Scientist: This nanobody covers a patch of methylmalonyl-CoA epimerase where helices, strands and loops meet.

Target: MTIDHVAIVVKDLDATLRFYTETLGFTELYREVIYDQGVEAVGLKAGDSSVELLLPLNETSPVARYRGDAATKLHHTAYRVADIEAALRALKEKGVALIDERPRRGAHGNLIAFLHPKSTGGVLIELCQPSRTRSPE

Starting binder: QVQLQESGGGLVQSGGSLRLSCAASRNIFSFDEIGWYRQAPGNQRELVASIVKAILKYYVDSVKGRFTISRDIAENTVYLQMNSLNPEDTAVYYCKGEVWEYGTLHEYWGKGTQVTVSS

Backbone model:
Amino acid sequence: MTIDHVAIVVKDLDATLRFYTETLGFTELYREVIYDQGVEAVGLKAGDSSVELLLPLNETSPVARYRGDAATKLHHTAYRVADIEAALRALKEKGVALIDERPRRGAHGNLIAFLHPKSTGGVLIELCQPSRTRSPE
Amino acid sequence: QVQLQESGGGLVQSGGSLRLSCAASRNIFSFDEIGWYRQAPGNQRELVASIVKAILKYYVDSVKGRFTISRDIAENTVYLQMNSLNPEDTAVYYCKGEVWEYGTLHEYWGKGTQVTVSS
């Protein structure tokens, strides 16, 4: 199990993206609108992991209101698993509270599921199973 | 000074419905988690339903499909719609909000509202 990404809600995507790409030297991996979550997601390569910037599609969305007036706000961490259904079963047997007992669709056809923060000490944790077929970068 | 005020409790027959409201004194979307706990006589408080990081909804197994958590931006209020109630749902229902600041958990509780389901 490795870190897949860290997700950060942003206010000004262009300014934040410029800082990460031009100042920190990260490269853009993907960009996708996720309508179910009301955000545009931009993934930035960080070794085998990514920093995922989330721009709310409008300021009335729940994610925009969560961020509030801050320039950025950390939202969740995600960890890569080989078999998400097996991982969820094992965690449930260990008494971990699950927001998602079964996987849902995430970005790029990935399967994802969230753990409830009451089991993690307050961190929103995502499990992420990569799509079976990955395009070369 | 965060304040949470519950309302909507009462007596209802088995199979009936109730809607609980929790009015908040701060932006309800700013909570890392906000939702509902309940406590039946002789039991500990248990989480019933919540909204996590403003977008994810969670329900305990015993209420899935029967209870729905929702929000109203204009009223700055969180709701719990409780359908198909049965006597095991009888409890005091509490609104709870959580905020994490620099590794410290801050918890805010309402005073509770009684829900009684008769057979």

Colleague: Every structure and outcome here is predicted, not measured. Numbering runs sequentially along each chain. Substitutions are always in the binder, and the residues they touch are the target's.

Scientist: Take threonine in place of Ile55 and arginine in place of Leu56, in CDR2. Ile55 touches target Val63 and His75; Leu56 touches Ile99, Phe114 and Leu124. Upgrade or downgrade?

Colleague: A large predicted downgrade, with no reliable binding pose. Both reduce hydrophobic surface, so either could be responsible.

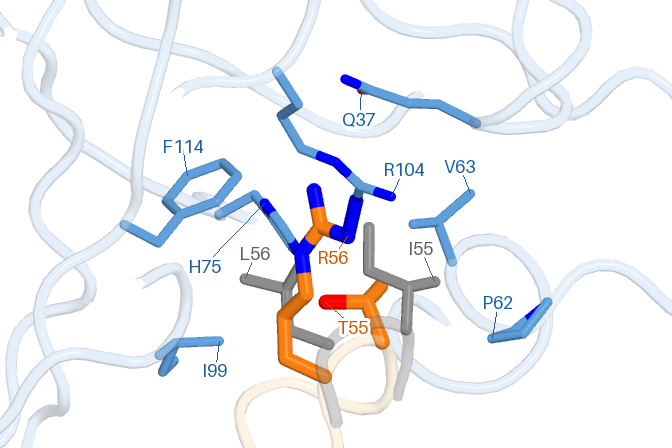
Threonine in place of Ile55 and arginine in place of Leu56 (old gray, new orange), near target Val63 and Phe114 (blue). Only one of the repeated predictions is pictured each time, with dashes for its possible hydrogen bonds; the description keeps to bonds found in a majority of the models.

Scientist: Ser50 hydrogen-bonds to target His116, while Tyr58 lies against Leu98, Ile99 and His116. Do threonine in place of Ser50 and lysine in place of Tyr58 damage the interface?

Colleague: Yes, predicted binding suffers badly. No convincing complex emerges, perhaps because the fit around His116 is disturbed.

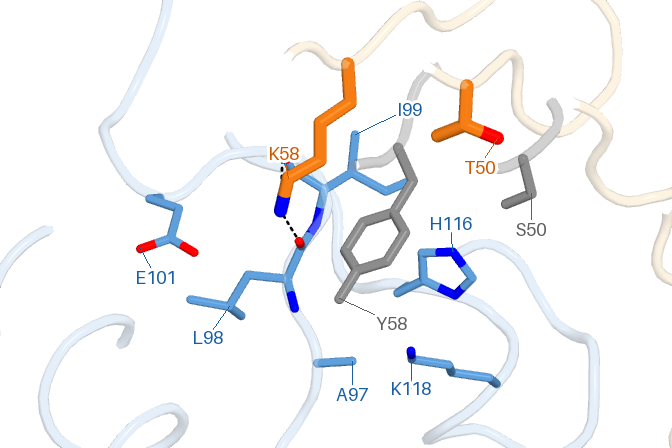
Threonine in place of Ser50 and lysine in place of Tyr58, near target Leu98 and His116.

Scientist: Asn27 grazes target Arg65. Will valine in its place, with lysine in place of Leu56 beside target Phe114, engage the target more strongly?

Colleague: No, far less strongly in the prediction, and the pose is uncertain. I suspect the charge among hydrophobic neighbors, though valine may contribute.

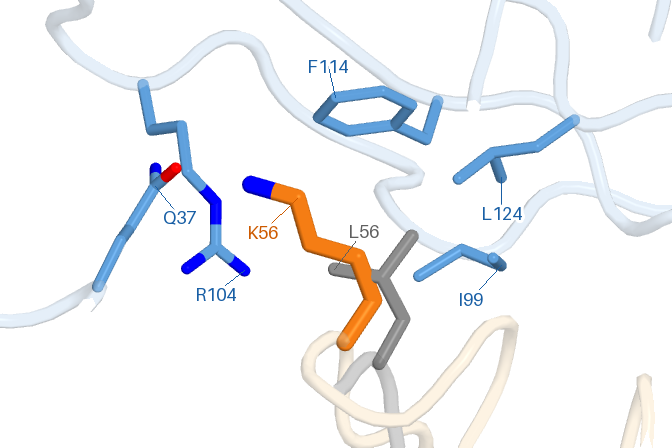
Lysine in place of Leu56, near target Ile99, Phe114 and Leu124.

Scientist: Is valine in place of Ile55, against target Val63 and His75, an upgrade or a downgrade?

Colleague: Neither; a predicted sideways move, so isoleucine stays. Valine meets Pro62 and Val63, apparently a comparable fit for a similar branched side chain.

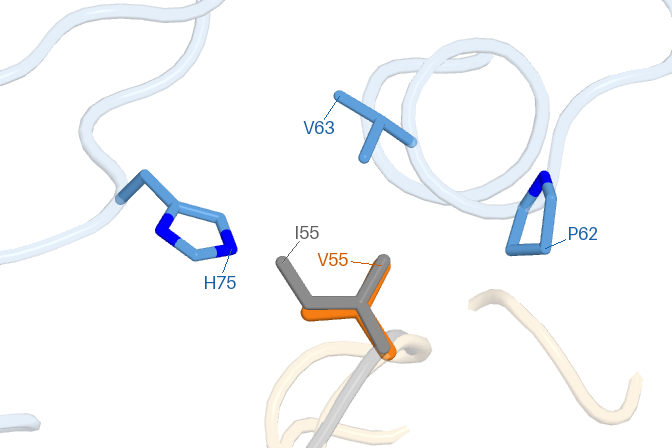
Valine in place of Ile55, near target Pro62, Val63 and His75.

Scientist: Does glutamine in place of Leu56, amid target Ile99, Phe114 and Leu124, do damage?

Colleague: Yes, binding likely suffers, and no dependable pose remains. Even an uncharged polar group seems to suit that greasy patch poorly.

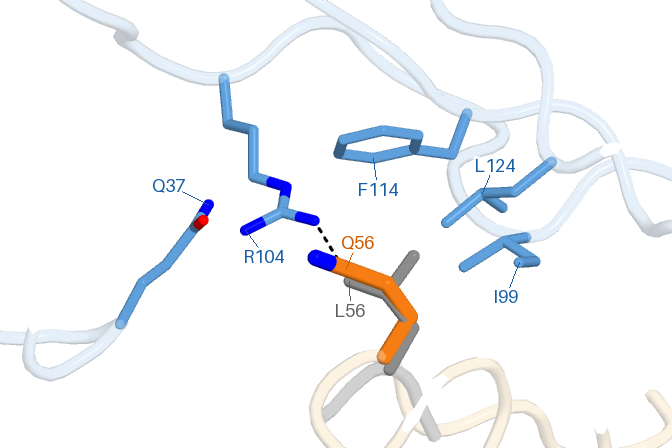
Glutamine in place of Leu56, near target Ile99, Phe114 and Leu124.

Scientist: In CDR1, Phe29 rests on target Pro62 and Arg65, and Phe31 brushes Tyr66. Will isoleucine and methionine in their respective places strengthen binding?

Colleague: No, predicted binding is much weaker, with the placement unclear. Losing Phe29's broad ring may matter, but the two effects cannot be separated.

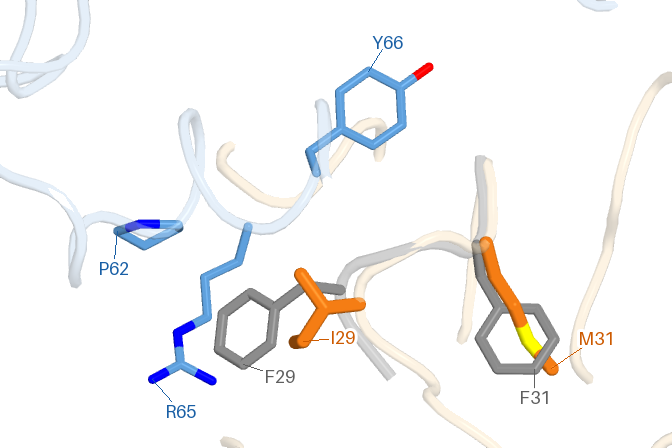
Isoleucine in place of Phe29 and methionine in place of Phe31, near target Pro62, Arg65 and Tyr66.

Scientist: And arginine alone in place of Leu56, on the target's Phe114 patch: upgrade or downgrade?

Colleague: A large predicted downgrade. Arginine by itself leaves the pose unresolved, probably because burying its charge is costly.

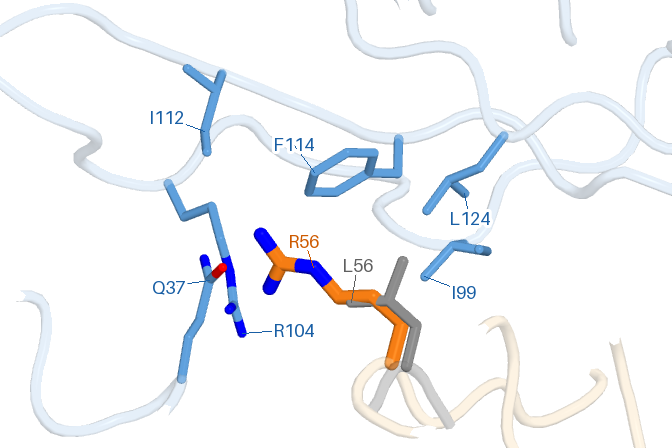
Arginine in place of Leu56, near target Ile99, Arg104 and Phe114.

Scientist: Asp32 hydrogen-bonds to target Tyr66, and Tyr58 covers Leu98, Ile99 and His116. Do tyrosine in place of Asp32 and glycine in place of Tyr58 hurt?

Colleague: Yes, binding likely suffers greatly. There is no trustworthy pose; losing either the bond or the ring could explain it.

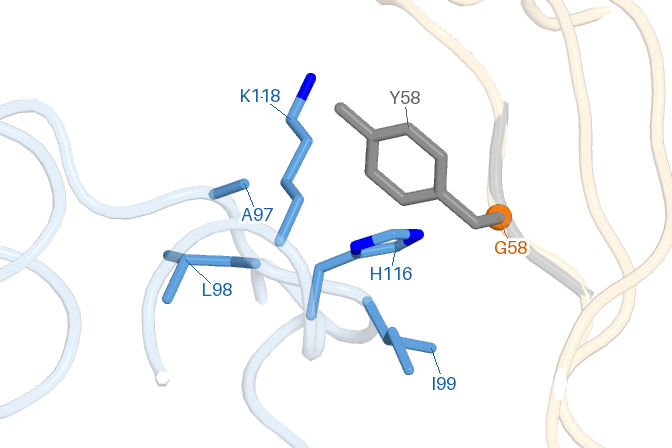
Glycine in place of Tyr58, overlaid on the earlier pose near target Leu98 and His116.

Scientist: Lys57 skims target Ile99, and CDR3's Trp100 lies over Gly121 and Gly122. Will tryptophan in place of Lys57 and arginine in place of Trp100 engage more strongly?

Colleague: Yes, more strongly in the prediction, and this becomes the baseline. Arg100 hydrogen-bonds to Gly121's backbone, which glycine leaves accessible, and binder Lys53 gains a bond to His75's backbone. Trp57 still only skims Ile99. The new bonds may explain the gain, though neither substitution is isolated.

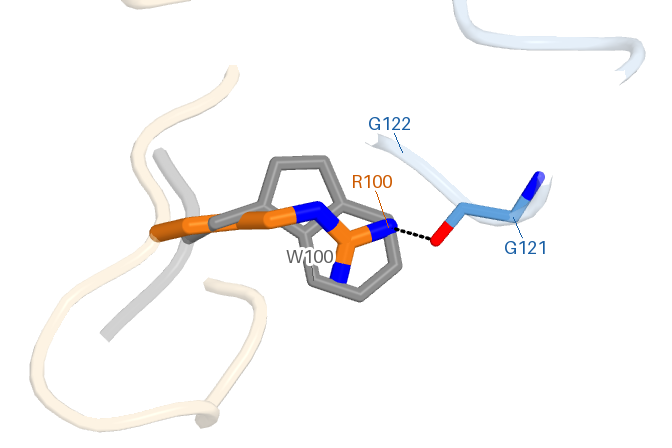
Arginine in place of Trp100, near target Gly121 and Gly122.

Scientist: Lys53 now hydrogen-bonds to target Tyr66 and His75, and presses against both and Leu124. Is alanine in its place an upgrade or a downgrade?

Colleague: A predicted upgrade, carried forward. Ala53 still touches Tyr66 and His75. Binder Ser30 gains a backbone hydrogen bond to target Lys73, and binder Glu33 and Leu47 settle against His116, although Tyr58 loses target Ile99 and Arg71 loses target Pro62. Perhaps accommodating the long, charged lysine costs more than its bonds repay.

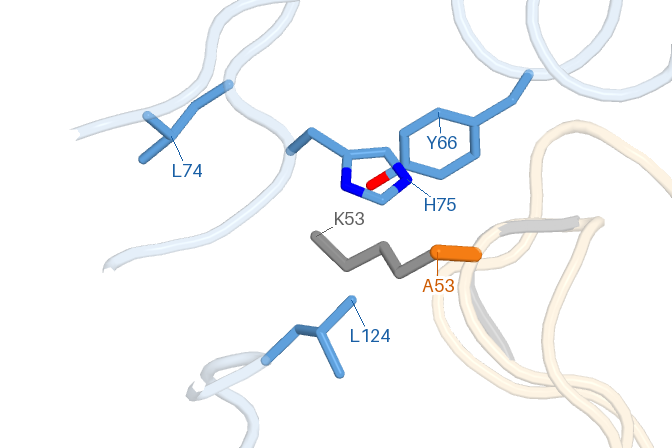
Alanine in place of Lys53, near target Tyr66 and His75.

Scientist: Here Ile55 touches target Val63, and CDR3's Glu98 hardly reaches Pro117 and Gly122. Do threonine in place of Ile55 and methionine in place of Glu98 damage the interface?

Colleague: No, they likely benefit binding, and both join the baseline. Thr55 meets Pro62 and Val63, and Met98 nestles against Pro117 and Gly122, while binder Asn27 loses a bond to Arg65's backbone. Methionine plausibly suits that nonpolar spot better than a carboxylate, but the gain belongs to the pair.

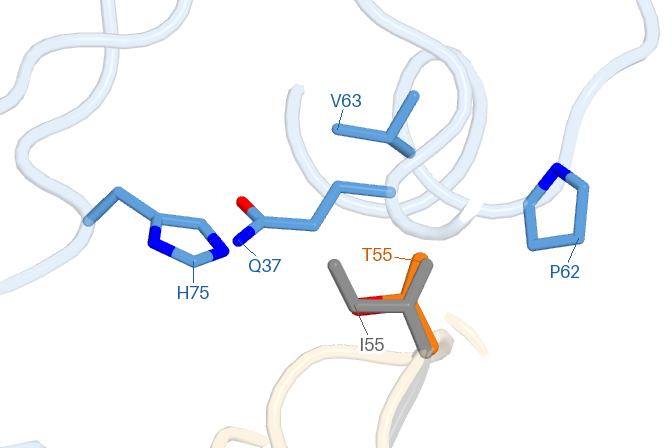
Threonine in place of Ile55, near target Pro62 and Val63.

Scientist: Will glycine alone in place of Tyr58, now against target Leu98 and His116, engage more strongly?

Colleague: No, less strongly, as modelled. Glycine makes no lasting contact, suggesting that the ring supplies useful packing.

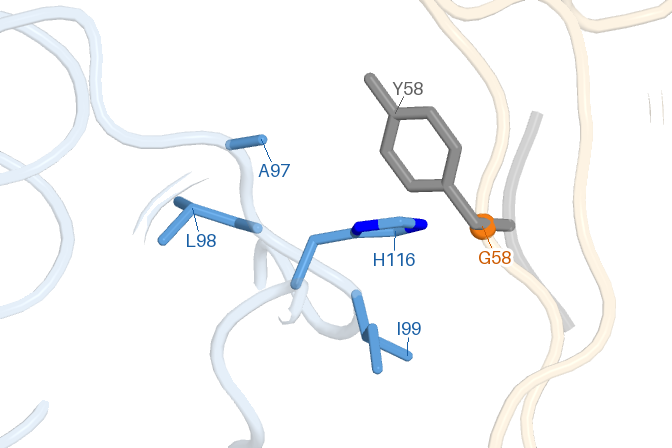
Glycine in place of Tyr58, near target Leu98 and His116.

Scientist: Glu33, in CDR1, leans on target His116. Is glutamine in its place an upgrade or a downgrade?

Colleague: A predicted downgrade. Gln33 shifts to Pro117. Binder Tyr58 and Leu105 pick up target Ala97 and Gly122 respectively, but Met98's packing and Arg100's bond disappear. Removing the charge seems to unsettle CDR3.

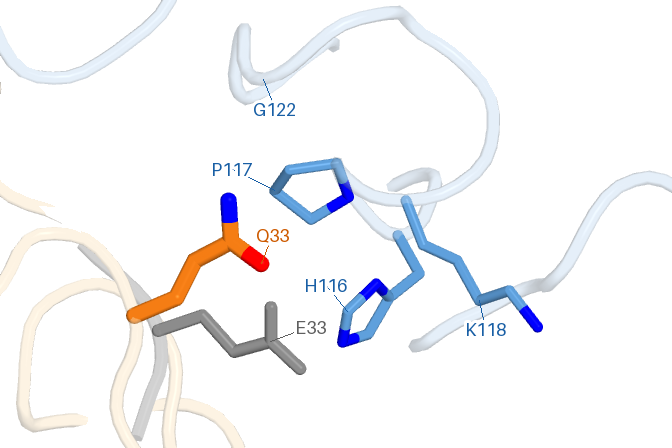
Glutamine in place of Glu33, near target His116 and Pro117.

Scientist: Ala53 touches target Tyr66 and His75; Ala54 touches Pro62 and Tyr66. Do histidine in place of Ala53 and valine in place of Ala54 do harm?

Colleague: Yes, predicted binding suffers severely. His53 hydrogen-bonds to Tyr66 and His75's backbone, and Val54 meets Arg65 and Tyr66. However, binder Phe29, Ser30 and Val52 lose target Pro62, Lys73 and Leu124 respectively. The extra bulk may push these neighbors away.

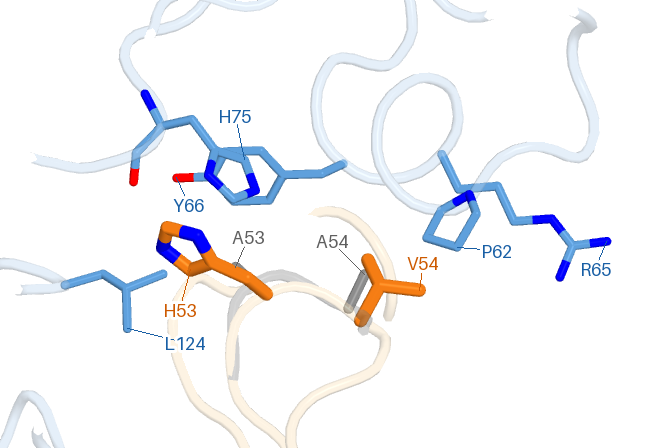
Histidine in place of Ala53 and valine in place of Ala54, near target Tyr66 and His75.

Scientist: Ser30's backbone bonds to target Lys73. Will asparagine in its place engage more strongly?

Colleague: No, about as strongly in the prediction, so serine stays. Asparagine keeps that bond and adds one to Tyr66's backbone; the contacts don't explain why nothing is gained.

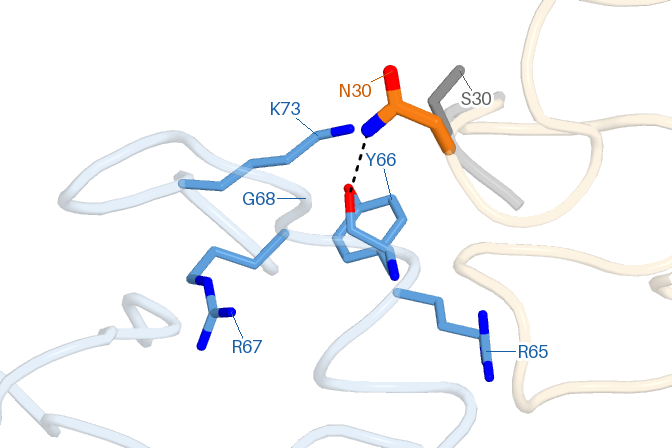
Asparagine in place of Ser30, near target Tyr66 and Lys73.

Scientist: Consider arginine in place of Asn27, which grazes target Arg65, and leucine in place of Ser50, which bonds to His116. Upgrade or downgrade?

Colleague: A steep predicted downgrade, without a credible pose. Leucine lacks serine's hydroxyl and may crowd His116, though arginine could share the blame.

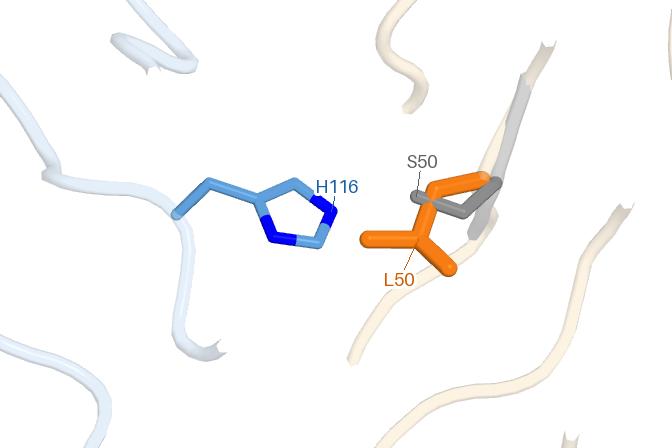
Leucine in place of Ser50, overlaid on the earlier pose near target His116.

Scientist: Tyr58 covers target Leu98 and His116; binder Met98 covers Pro117 and Gly122. Do isoleucine in place of Tyr58 and tryptophan in place of Met98 damage the interface?

Colleague: Yes, binding likely suffers heavily, and the pose is doubtful. Both replacements are hydrophobic, so shape probably matters at one or both sites.

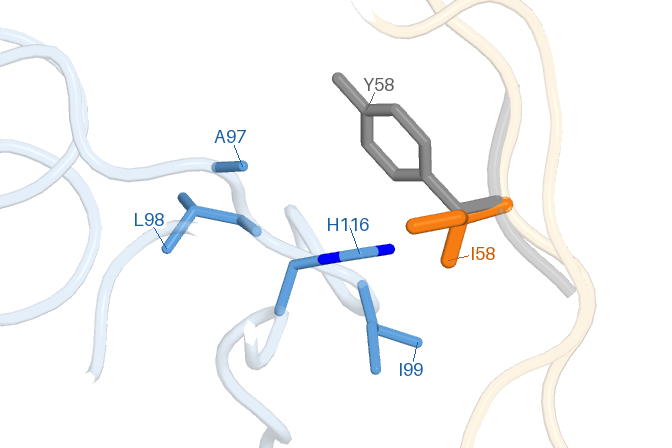
Isoleucine in place of Tyr58, overlaid on the earlier pose near target Leu98 and His116.

Scientist: Will lysine in place of Tyr58, on that same patch, and glutamine in place of Arg100, bonded to target Gly121, engage more strongly?

Colleague: No, far less strongly by prediction. The variant finds no clear pose, possibly through losing ring packing, the backbone bond, or both.

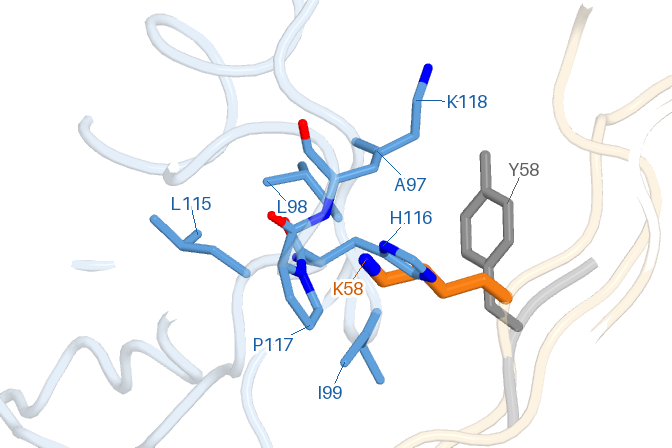
Lysine in place of Tyr58, overlaid on the earlier pose near target Leu98 and His116.

Scientist: Which design comes out best?

Colleague: The one carrying Ala53, Thr55, Trp57, Met98 and Arg100. It is predicted to bind far better than the start, with a confidently modelled interface.

Its sequence is: QVQLQESGGGLVQSGGSLRLSCAASRNIFSFDEIGWYRQAPGNQRELVASIVAATLWYYVDSVKGRFTISRDIAENTVYLQMNSLNPEDTAVYYCKGMVREYGTLHEYWGKGTQVTVSS

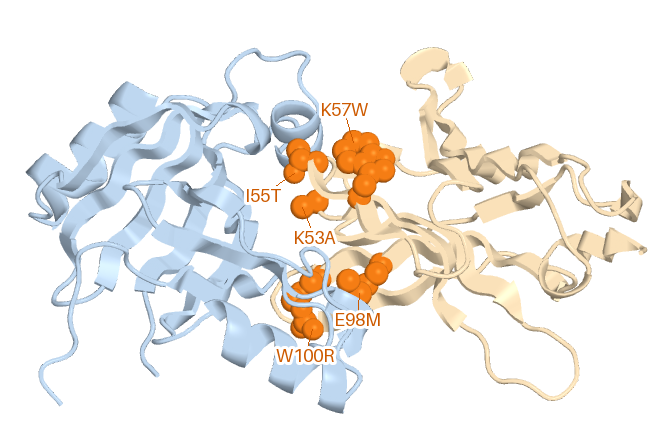
The final complex, with the target pale blue, the binder pale orange and substituted side chains as orange spheres.

Scientist: So what does this target want from a binder?

Colleague: The predictions favor an interface centered on CDR2: hydrophobic Leu56 against target Ile99, Phe114 and Leu124, aromatic Tyr58 against Leu98 and His116, and small Ala53 beside Tyr66 and His75. Binder position 55 accepts compact, branched side chains, and position 33 prefers glutamate to glutamine.

Less certainly, since the evidence comes from paired substitutions, they favor Phe29's ring, small Ala54, hydrogen bonding from Asp32 and Ser50, and flexible Met98 and Arg100 along the target's glycine loop. They argue against polar or charged residues at binder position 56, removing the ring at 58, and enlarging 53 and 54 together, even when that adds hydrogen bonds.